# Designing a minibinder for a DUF1572 domain-containing protein

The binder covers a mostly helical surface of a DUF1572 domain-containing protein from Planctomycetota. Small and nonpolar side chains make up much of this surface, with histidines, charged residues and loops alongside. The binder has 65 residues, arranged as a loop followed by three helices. All structures and binding effects here are computed, not measured, and may be mistaken.

Target sequence: MTADELAAAVGAAAAHELDRALDRIKHCLGQLTDDQVWHRSQPGLNSIGNLILHLCGNLRQWIVAGLGGAPDERNRSAEFAERGPVPKEELVRSLEAVAKEAKRVLAGVDARQLAEPRRIQFDVTGVAAIFNSVPHFRGHTQEIIHLTRLQLGDAYKFAWTPITPEQGAPV

Starting binder: GFDFDDFDDDFLYRLFDNEDDYEEFKRMQEELVEAIEDVDEEGAISLTIQTFDFMHYIFAKNFFQ

A model of the two together, with the target as the first chain:
């Protein structure tokens, strides 16, 4: 085993985390209408739609640009200003496209990329990009699940069959 | 847009709400890169798991404040 093969293993672990989180987001969106995706419980809070645009921007900036070397043209404030109606199918396609690009970058990572700083709108090493962006994606995935359950209540369908007979599925 | 000089260390510092967490993250990154460069497979795997767990904790703490 080489240092580059070990670096690729770190990238593969990160890619796996993204895949699992993406599947959870798609499961939520499959249960929501477009109106529910853009619903804000309060004017100052973010919708699920805004969170998805934010995840796209974050992955594109931190992984595709920061780790992968693509240009960083992110406009973070625009992600939160959007009010829709962007159809949920378009949001899914956008998130899938950026996640696919991010996974391609992660699959090709080597030891030099993990250690080397790269200039985007700020300096970031490859290791910092991975361990900032991937946990961030997972955190907002939990937020999206929470917002979905708040809107659907008892109508929410879990992604898996519960094993414990007395309680049902975990959250 | 942003002024890059204003966001380098300040951006990462804002993610961590105390200096001990920021220094822990920096230490974990340095150790992980070192384990990879030394081809310490067991160390690199352990540090990868530990660093993901730590950052999941950091983001969970900051999302719920």
């Amino acid at each position: 085993m080489t240092a580059d093969e070990l670096a690729a293993a770190v990238g593969a672990a990160a890619a796996h985390e993204l895949d699992r989180a993406l599947d959870r987001i798609k499961h939520c969106l499959g249960q929501l209408t477009d109106d529910q995706v853009w619903h804000r419980s309060q004017p100052g809070l973010n919708s699920i739609g805004n969170l998805i645009l934010h995840l796209c921007g974050n992955l594109r900036q931190w992984i595709v640009a920061g780790l992968g070397g693509a240009p960083d043209e992110r406009n973070r404030s625009a992600e939160f200003a959007e009010r829709g109606p962007v159809p949920k199918e378009e949001l899914v396609r956008s998130l899938e496209a950026v996640a696919k690009e991010a996974k391609r970058v992660l699959a090709g990572v080597d030891a030099r990329q993990l250690a080397e700083p790269r200039r985007i709108q700020f300096d970031v090493t490859g290791v910092a990009a991975i361990f900032n962006s991937v946990p961030h994606f997972r955190g907002h995935t939990q937020e999206i699940i929470h917002l979905t359950r708040l809107q659907l209540g008892d109508a929410y369908k879990f992604a898996w069959t519960p094993i414990t007979p007395e309680q049902g599925a975990p959250v | 847009g942003f002024d890059f000089d204003d966001f380098d260390d300040d951006f990462l510092y804002r993610l961590f709400d105390n200096e001990d967490d920021y220094e822990e993250f920096k230490r974990m990154q340095e150790e992980l890169v070192e384990a990879i460069e030394d081809v310490d497979e067991e160390g690199a795997i352990s540090l990868t798991i530990q660093t993901f767990d730590f950052m999941h904790y950091i983001f969970a703490k900051n999302f719920f404040q």

Each variant is made from the current lead, the best design so far, and compared with it. Mutations always refer to the binder.

## The target's N-terminus and the charged edges

The first variant combines V39G and A44S. Binder Val39, in the loop between helices 2 and 3, rests on target Thr2 and Ala3, while Ala44 in helix 3 meets target Leu6. Computed binding falls sharply, and no reliable complex emerges. Both mutations reduce nonpolar character and could loosen this corner, but their effects cannot be separated.

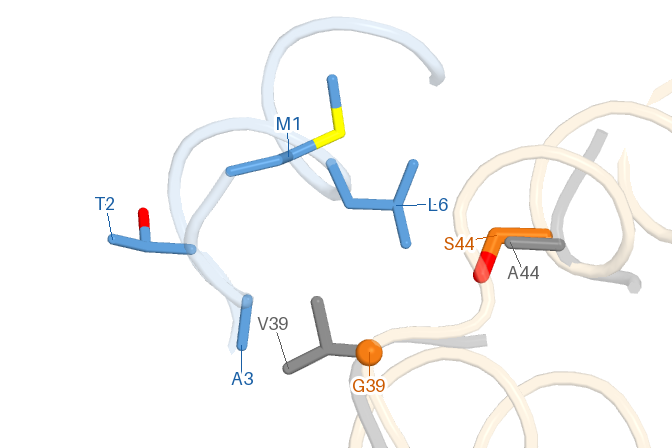
V39G and A44S near target Met1, Thr2, Ala3 and Leu6, with old side chains gray, new ones orange and target residues blue. Throughout, dashed lines are the polar contacts of just the one model drawn; some don't hold up in repeat predictions, and the text doesn't count them.

D8N removes a charge from the binder's opening loop. Asp8 forms a salt bridge with target Arg119 and a hydrogen bond to the backbone of target Asp123, whose negative side chain is also close. Computed binding holds level. Asn8 lies against target Arg76 instead, and losing an attraction together with a repulsion may roughly cancel out.

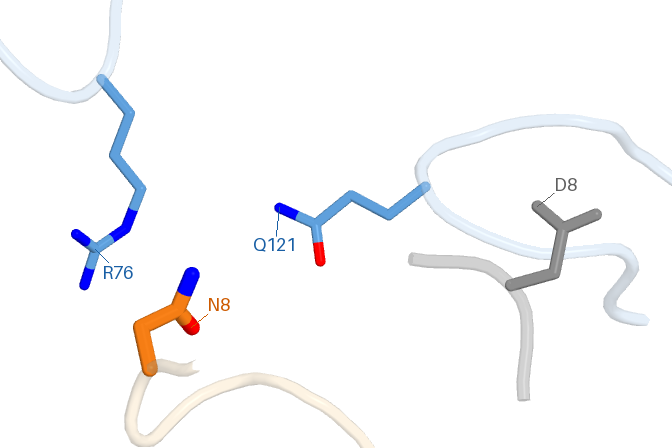
D8N with target Arg76 and Gln121.

E41D and H56D both fall in helix 3. Glu41 touches target Met1, and His56 lies against target Pro135 and Arg138, hydrogen bonding to the arginine. The result is a predicted loss. Asp41 keeps its contact, Asp56 makes a salt bridge with Arg138 but leaves Pro135, and binder Phe64 reaches target Glu143. The new charge pair evidently does not outweigh the costs, which could come from either mutation.

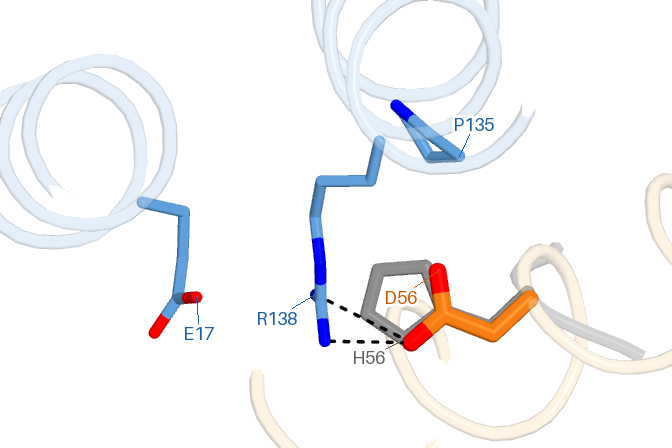
H56D with target Glu17, Pro135 and Arg138.

Another variant pairs E41D, next to target Met1, with F11L in helix 1, where Phe11 leans on target Trp62. Computed binding drops steeply, leaving the binder's placement uncertain. Since Asp41 allowed a complex in the previous variant, the missing aromatic ring is the likelier cause, though F11L is not tested alone.

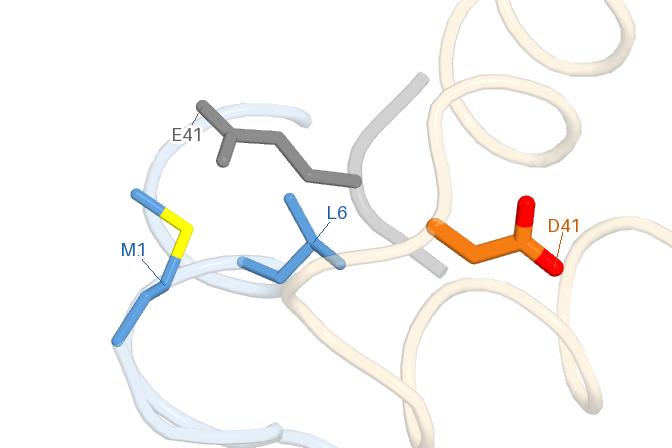
E41D with target Met1 and Leu6.

G1S, L12M and H56N come together. Gly1 has no lasting target contact, Leu12 in helix 1 grazes target Asn132, and His56 meets target Pro135 and Arg138. There is no clear predicted gain or loss. Ser1 stays free, Met12 brushes target Ala128, and Asn56 touches Arg138 without the hydrogen bond, which suggests that this bond is dispensable.

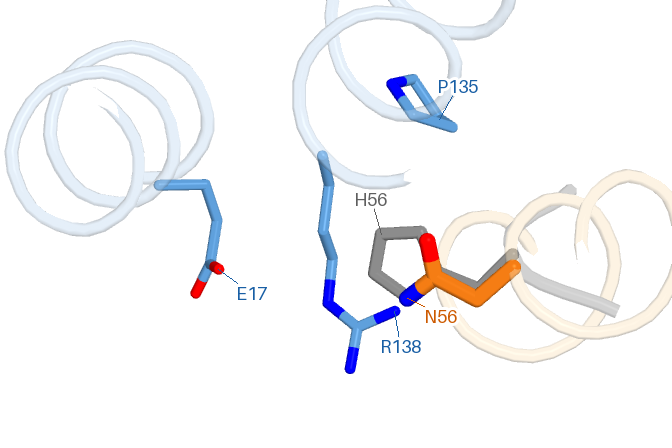
H56N with target Glu17, Pro135 and Arg138.

## The patch around target Phe131 and the opening loop

F52T replaces a helix 3 ring nestled among target Ala13, Ala14, Phe131, Val134 and Pro135. The predicted loss is large, with no dependable binding arrangement. Threonine is small, polar and a poorer helix former, and probably leaves this nonpolar hollow unfilled.

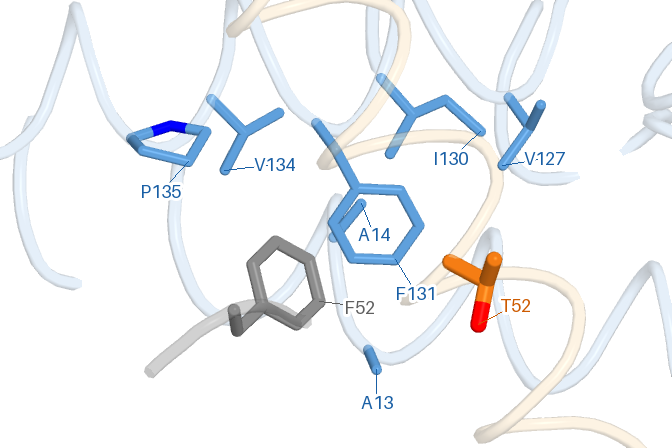
F52T with target Ala13, Ala14, Phe131, Val134 and Pro135.

F2D changes a residue of the opening loop that has no consistent target partner. Computed binding stays about where it was. Asp2 touches target Phe80, apparently to little effect.

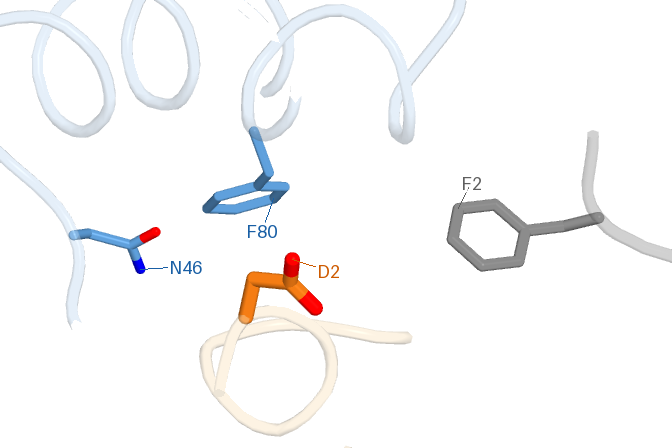
F2D with target Asn46 and Phe80.

L12M returns with F52W. Leu12 only skims target Asn132, whereas Phe52 fills the hollow beside target Phe131. Computed binding goes far down, and the complex cannot be modelled with confidence. Met12 was tolerated in an earlier combination, so the likely explanation is that tryptophan is too bulky for the hollow.

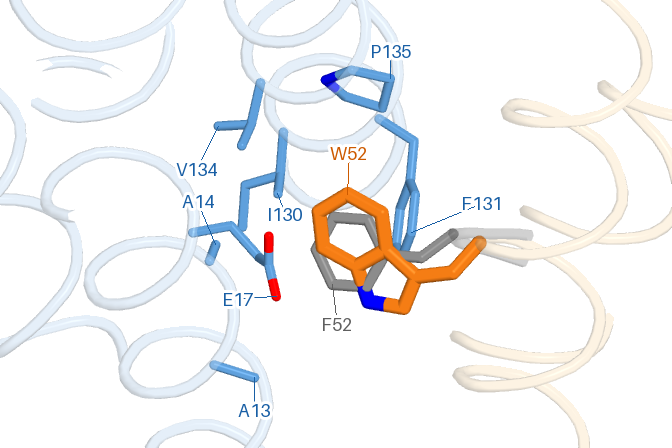
F52W with target Ala13, Ala14, Phe131, Val134 and Pro135.

D5E lengthens a loop residue with no stable target contact, and A35G removes a helix 2 methyl group that lightly touches target Leu6. A large predicted loss follows, and the binder finds no convincing position. Such sparse contacts do not explain it, although glycine may destabilize the helix.

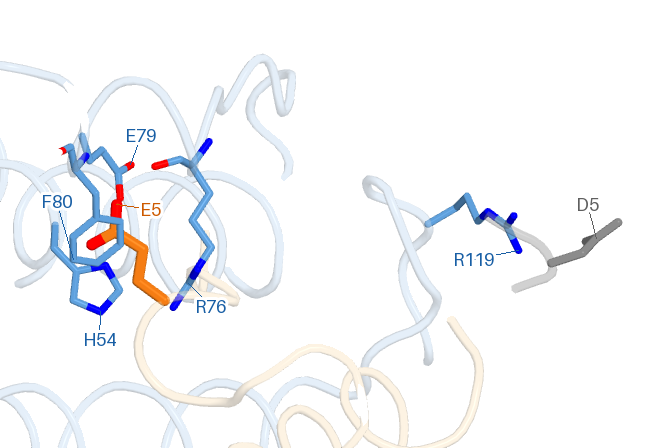
D5E with target His54, Arg76, Glu79, Phe80 and Arg119.

F7L and T51L introduce leucines. Phe7 in the opening loop grazes target Phe122, and Thr51 in helix 3 sits against target Phe131. Computed binding goes up, and this variant becomes the current lead. Both leucines keep the same partners, so the contacts do not account for the gain. Leu51 may offer the aromatic ring a greasier surface and steady its own helix, but neither mutation is isolated.

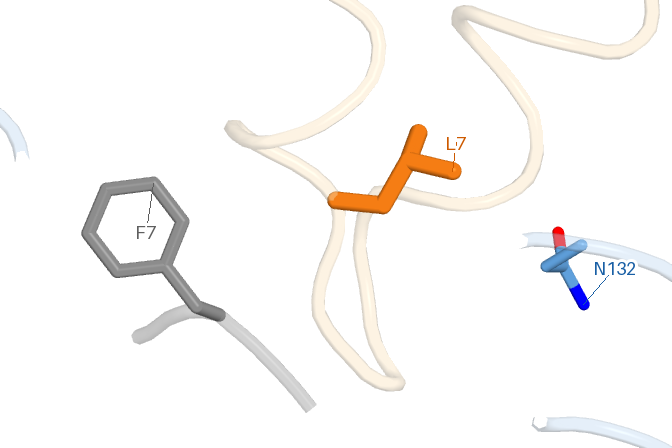
F7L with target Asn132.

## Along target Phe131, Pro135 and Arg138

F59I alters a helix 3 residue lying across target Pro135 and His136. Computed binding is essentially unchanged. Ile59 keeps only the proline, and binder Met55 loses touch with target Phe131, so a ring at position 59 seems unnecessary in this design.

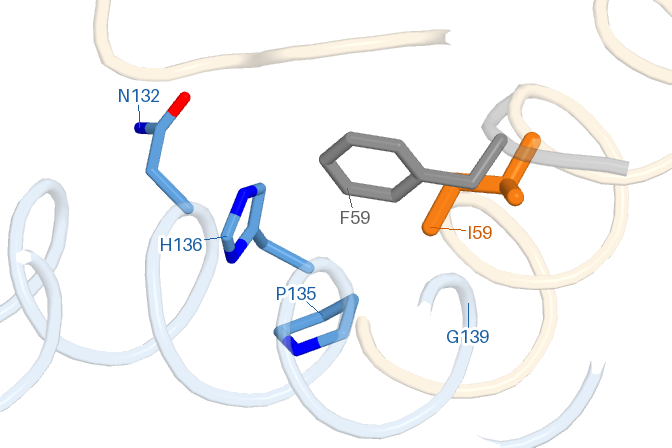
F59I with target Asn132, Pro135, His136 and Gly139.

D9N accompanies F52L. Asp9 in helix 1 brushes target Phe122 and Asp123, while Phe52 occupies its hollow and also reaches target Glu17. Here computed binding goes down. Asn9 has no steady partner, and Leu52 retains only Phe131 and Pro135. Binder Val33 also loses target Val127, and His56 loses Pro135 and Arg138. Leucine probably underfills the hollow, though D9N may contribute.

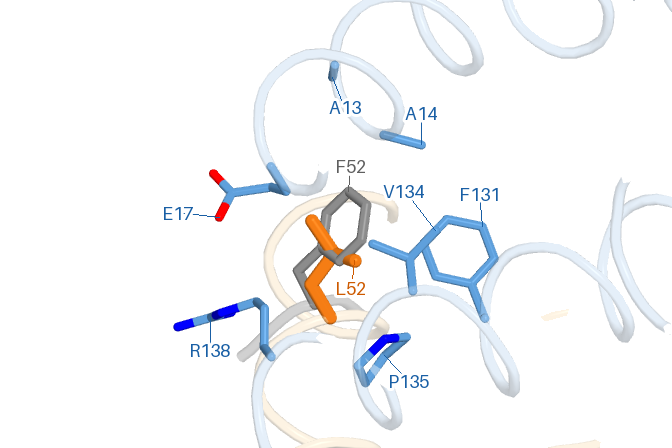
F52L with target Ala13, Ala14, Phe131, Val134 and Pro135.

F59W puts a larger ring where Phe59 meets target Pro135 and His136. The prediction shows little change. Trp59 keeps both partners, suggesting that there is room for extra bulk but no reward for it.

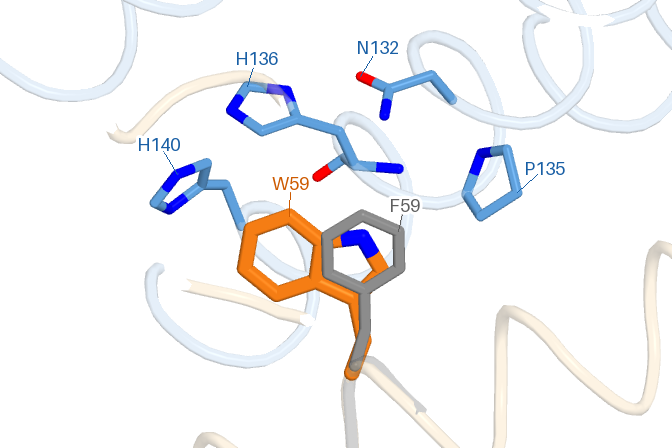
F59W with target Asn132, Pro135, His136 and His140.

F25Y adds a hydroxyl to a helix 2 ring that, in the current lead, only skims target Phe131 and Asn132. This brings a predicted gain, and the mutation is carried forward. Tyr25 settles against Phe131 and hydrogen bonds to the backbone of both residues and to the Asn132 side chain. Binder Leu12 gains contact with Asn132 and Phe64 with target His146, while Met55 loses Phe131. The hydroxyl likely anchors the ring by satisfying polar groups at the edge of the nonpolar patch.

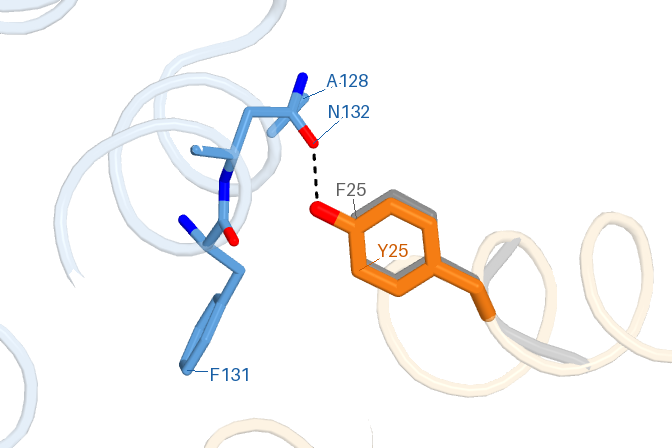
F25Y with target Ala128, Phe131 and Asn132.

H56N is now tested alone, replacing the histidine that touches target Pro135 and hydrogen bonds to Arg138. Computed binding barely moves. Asn56 again just rests against the arginine, supporting the idea that histidine is not essential here.

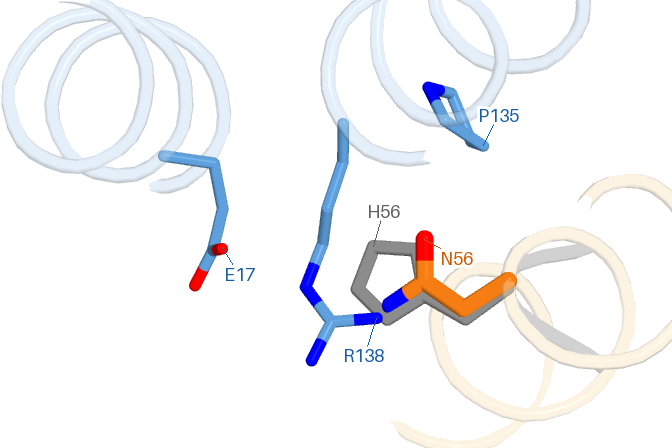
H56N with target Glu17, Pro135 and Arg138.

## The binder's loops and helix ends

D9E, L12M and V39G are combined. Asp9 has no regular partner in the current lead, Leu12 touches target Asn132, and Val39 rests on target Thr2 and Ala3. Computed binding rises, and all three mutations join the current lead. Glu9 and Met12 both reach target Phe122, with Met12 keeping Asn132, while Gly39 grazes target Met1 and Leu6. Binder Asp8 leaves Phe122, but Asp5 and Asp6 gain hydrogen bonds to target His140 and Gln121, respectively.

The longer side chains may help seat helix 1 and the loop before it, though no single mutation can be credited. Because glycine at position 39 is tolerated here, A44S becomes the stronger suspect in the first variant, with the caveat that the surrounding sequence differs.

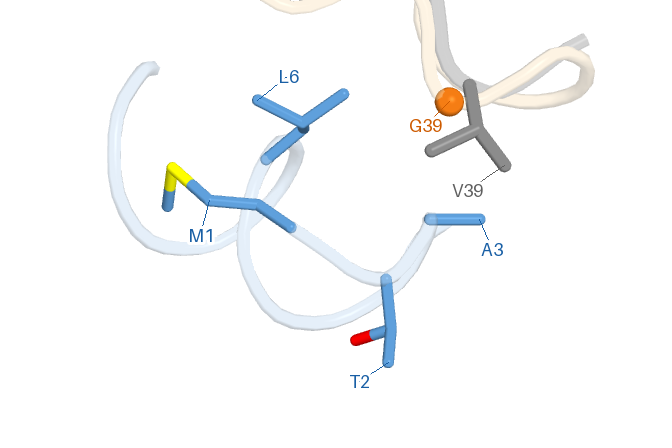
V39G with target Met1, Thr2, Ala3 and Leu6.

F59L revisits the ring over target Pro135 and His136. The outcome is a large predicted loss. Leu59 keeps only Pro135, binder Asp5 and Asp6 lose hydrogen bonds to target His54 and Gln121, and Phe64 loses target Gln142. Isoleucine gave up His136 without penalty in an earlier lead, so that contact alone is no explanation. Side-chain shape may matter, or the newly seated loop may depend on the ring.

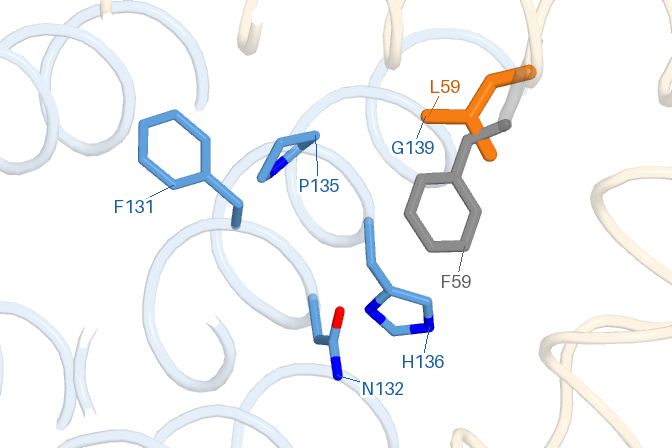
F59L with target Phe131, Asn132, Pro135, His136 and Gly139.

I36V is paired with F64M. Ile36 in helix 2 contacts target Ala3, Leu6, Ala7 and Ala111, and Phe64 at the end of helix 3 covers target Gln142, Glu143 and His146. Computed binding declines. Val36 keeps those partners and adds target Leu114, but Met64 makes no lasting contact. Binder Asp5 also loses its bond to target His140, and Asp6 loses Arg76 and Gln121. The missing ring is the likelier cause, although the mutations are not separated.

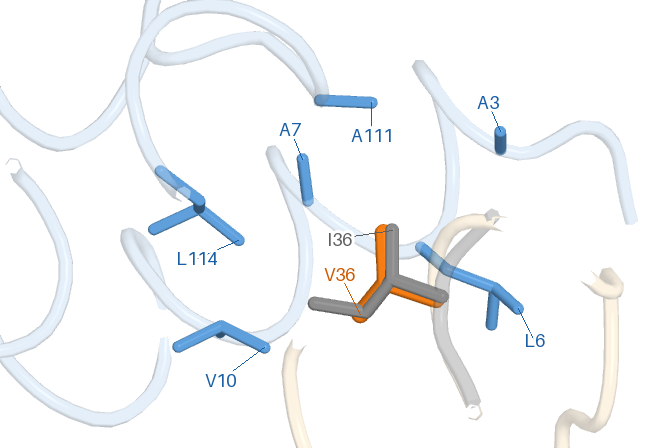
I36V with target Ala3, Leu6, Ala7, Val10, Ala111 and Leu114.

## What the target favors

The best design carries F7L, D9E, L12M, F25Y, V39G and T51L. Its computed binding is far above that of the starting binder, and its interface is predicted with confidence.

Final binder: GFDFDDLDEDFMYRLFDNEDDYEEYKRMQEELVEAIEDGDEEGAISLTIQLFDFMHYIFAKNFFQ

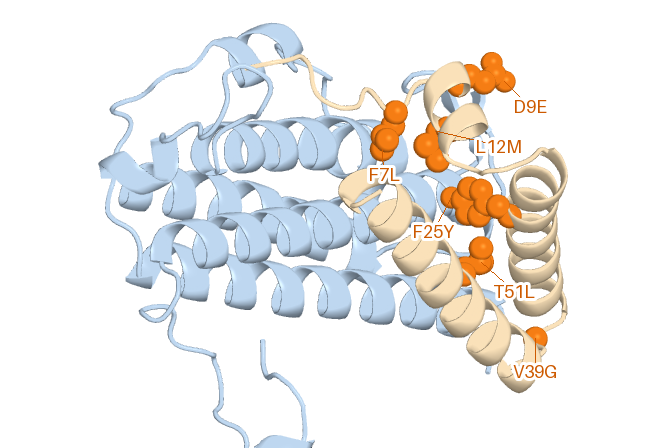
The final complex, with the target pale blue, the binder pale orange and side chains that differ from the start as orange spheres.

The predictions favor a nonpolar core around target Phe131 and Pro135. Binder position 52 suits phenylalanine, as every variant with a smaller or larger residue there shows a predicted loss. Leu32, Leu51 and Met55 surround this core, and tyrosine at position 25 adds hydrogen bonds at its edge, the only predicted gain traced to a single mutation. Binder Val33, Ile36 and Ala44 extend the nonpolar contact toward the target's N-terminal helix and Ala115.

Along helix 3, the predictions favor keeping rings at positions 59 and 64, while Phe63 covers target Gly139 and His140. Position 56 accepts histidine or asparagine. In the opening loop, acidic side chains complement the target: binder Asp3 and Asp6 pair with Arg76, and Asp5 hydrogen bonds to His54, His136 and His140. Nearby, binder Leu7 meets target Trp62, and Glu9 and Met12 meet target Phe122.

The predictions argue against resizing Phe52 or placing leucine at position 59. More tentatively, since these mutations appear only in combinations, they discourage F11L, A35G, A44S, D5E and F64M. A new salt bridge, as with H56D, does not by itself ensure a predicted gain.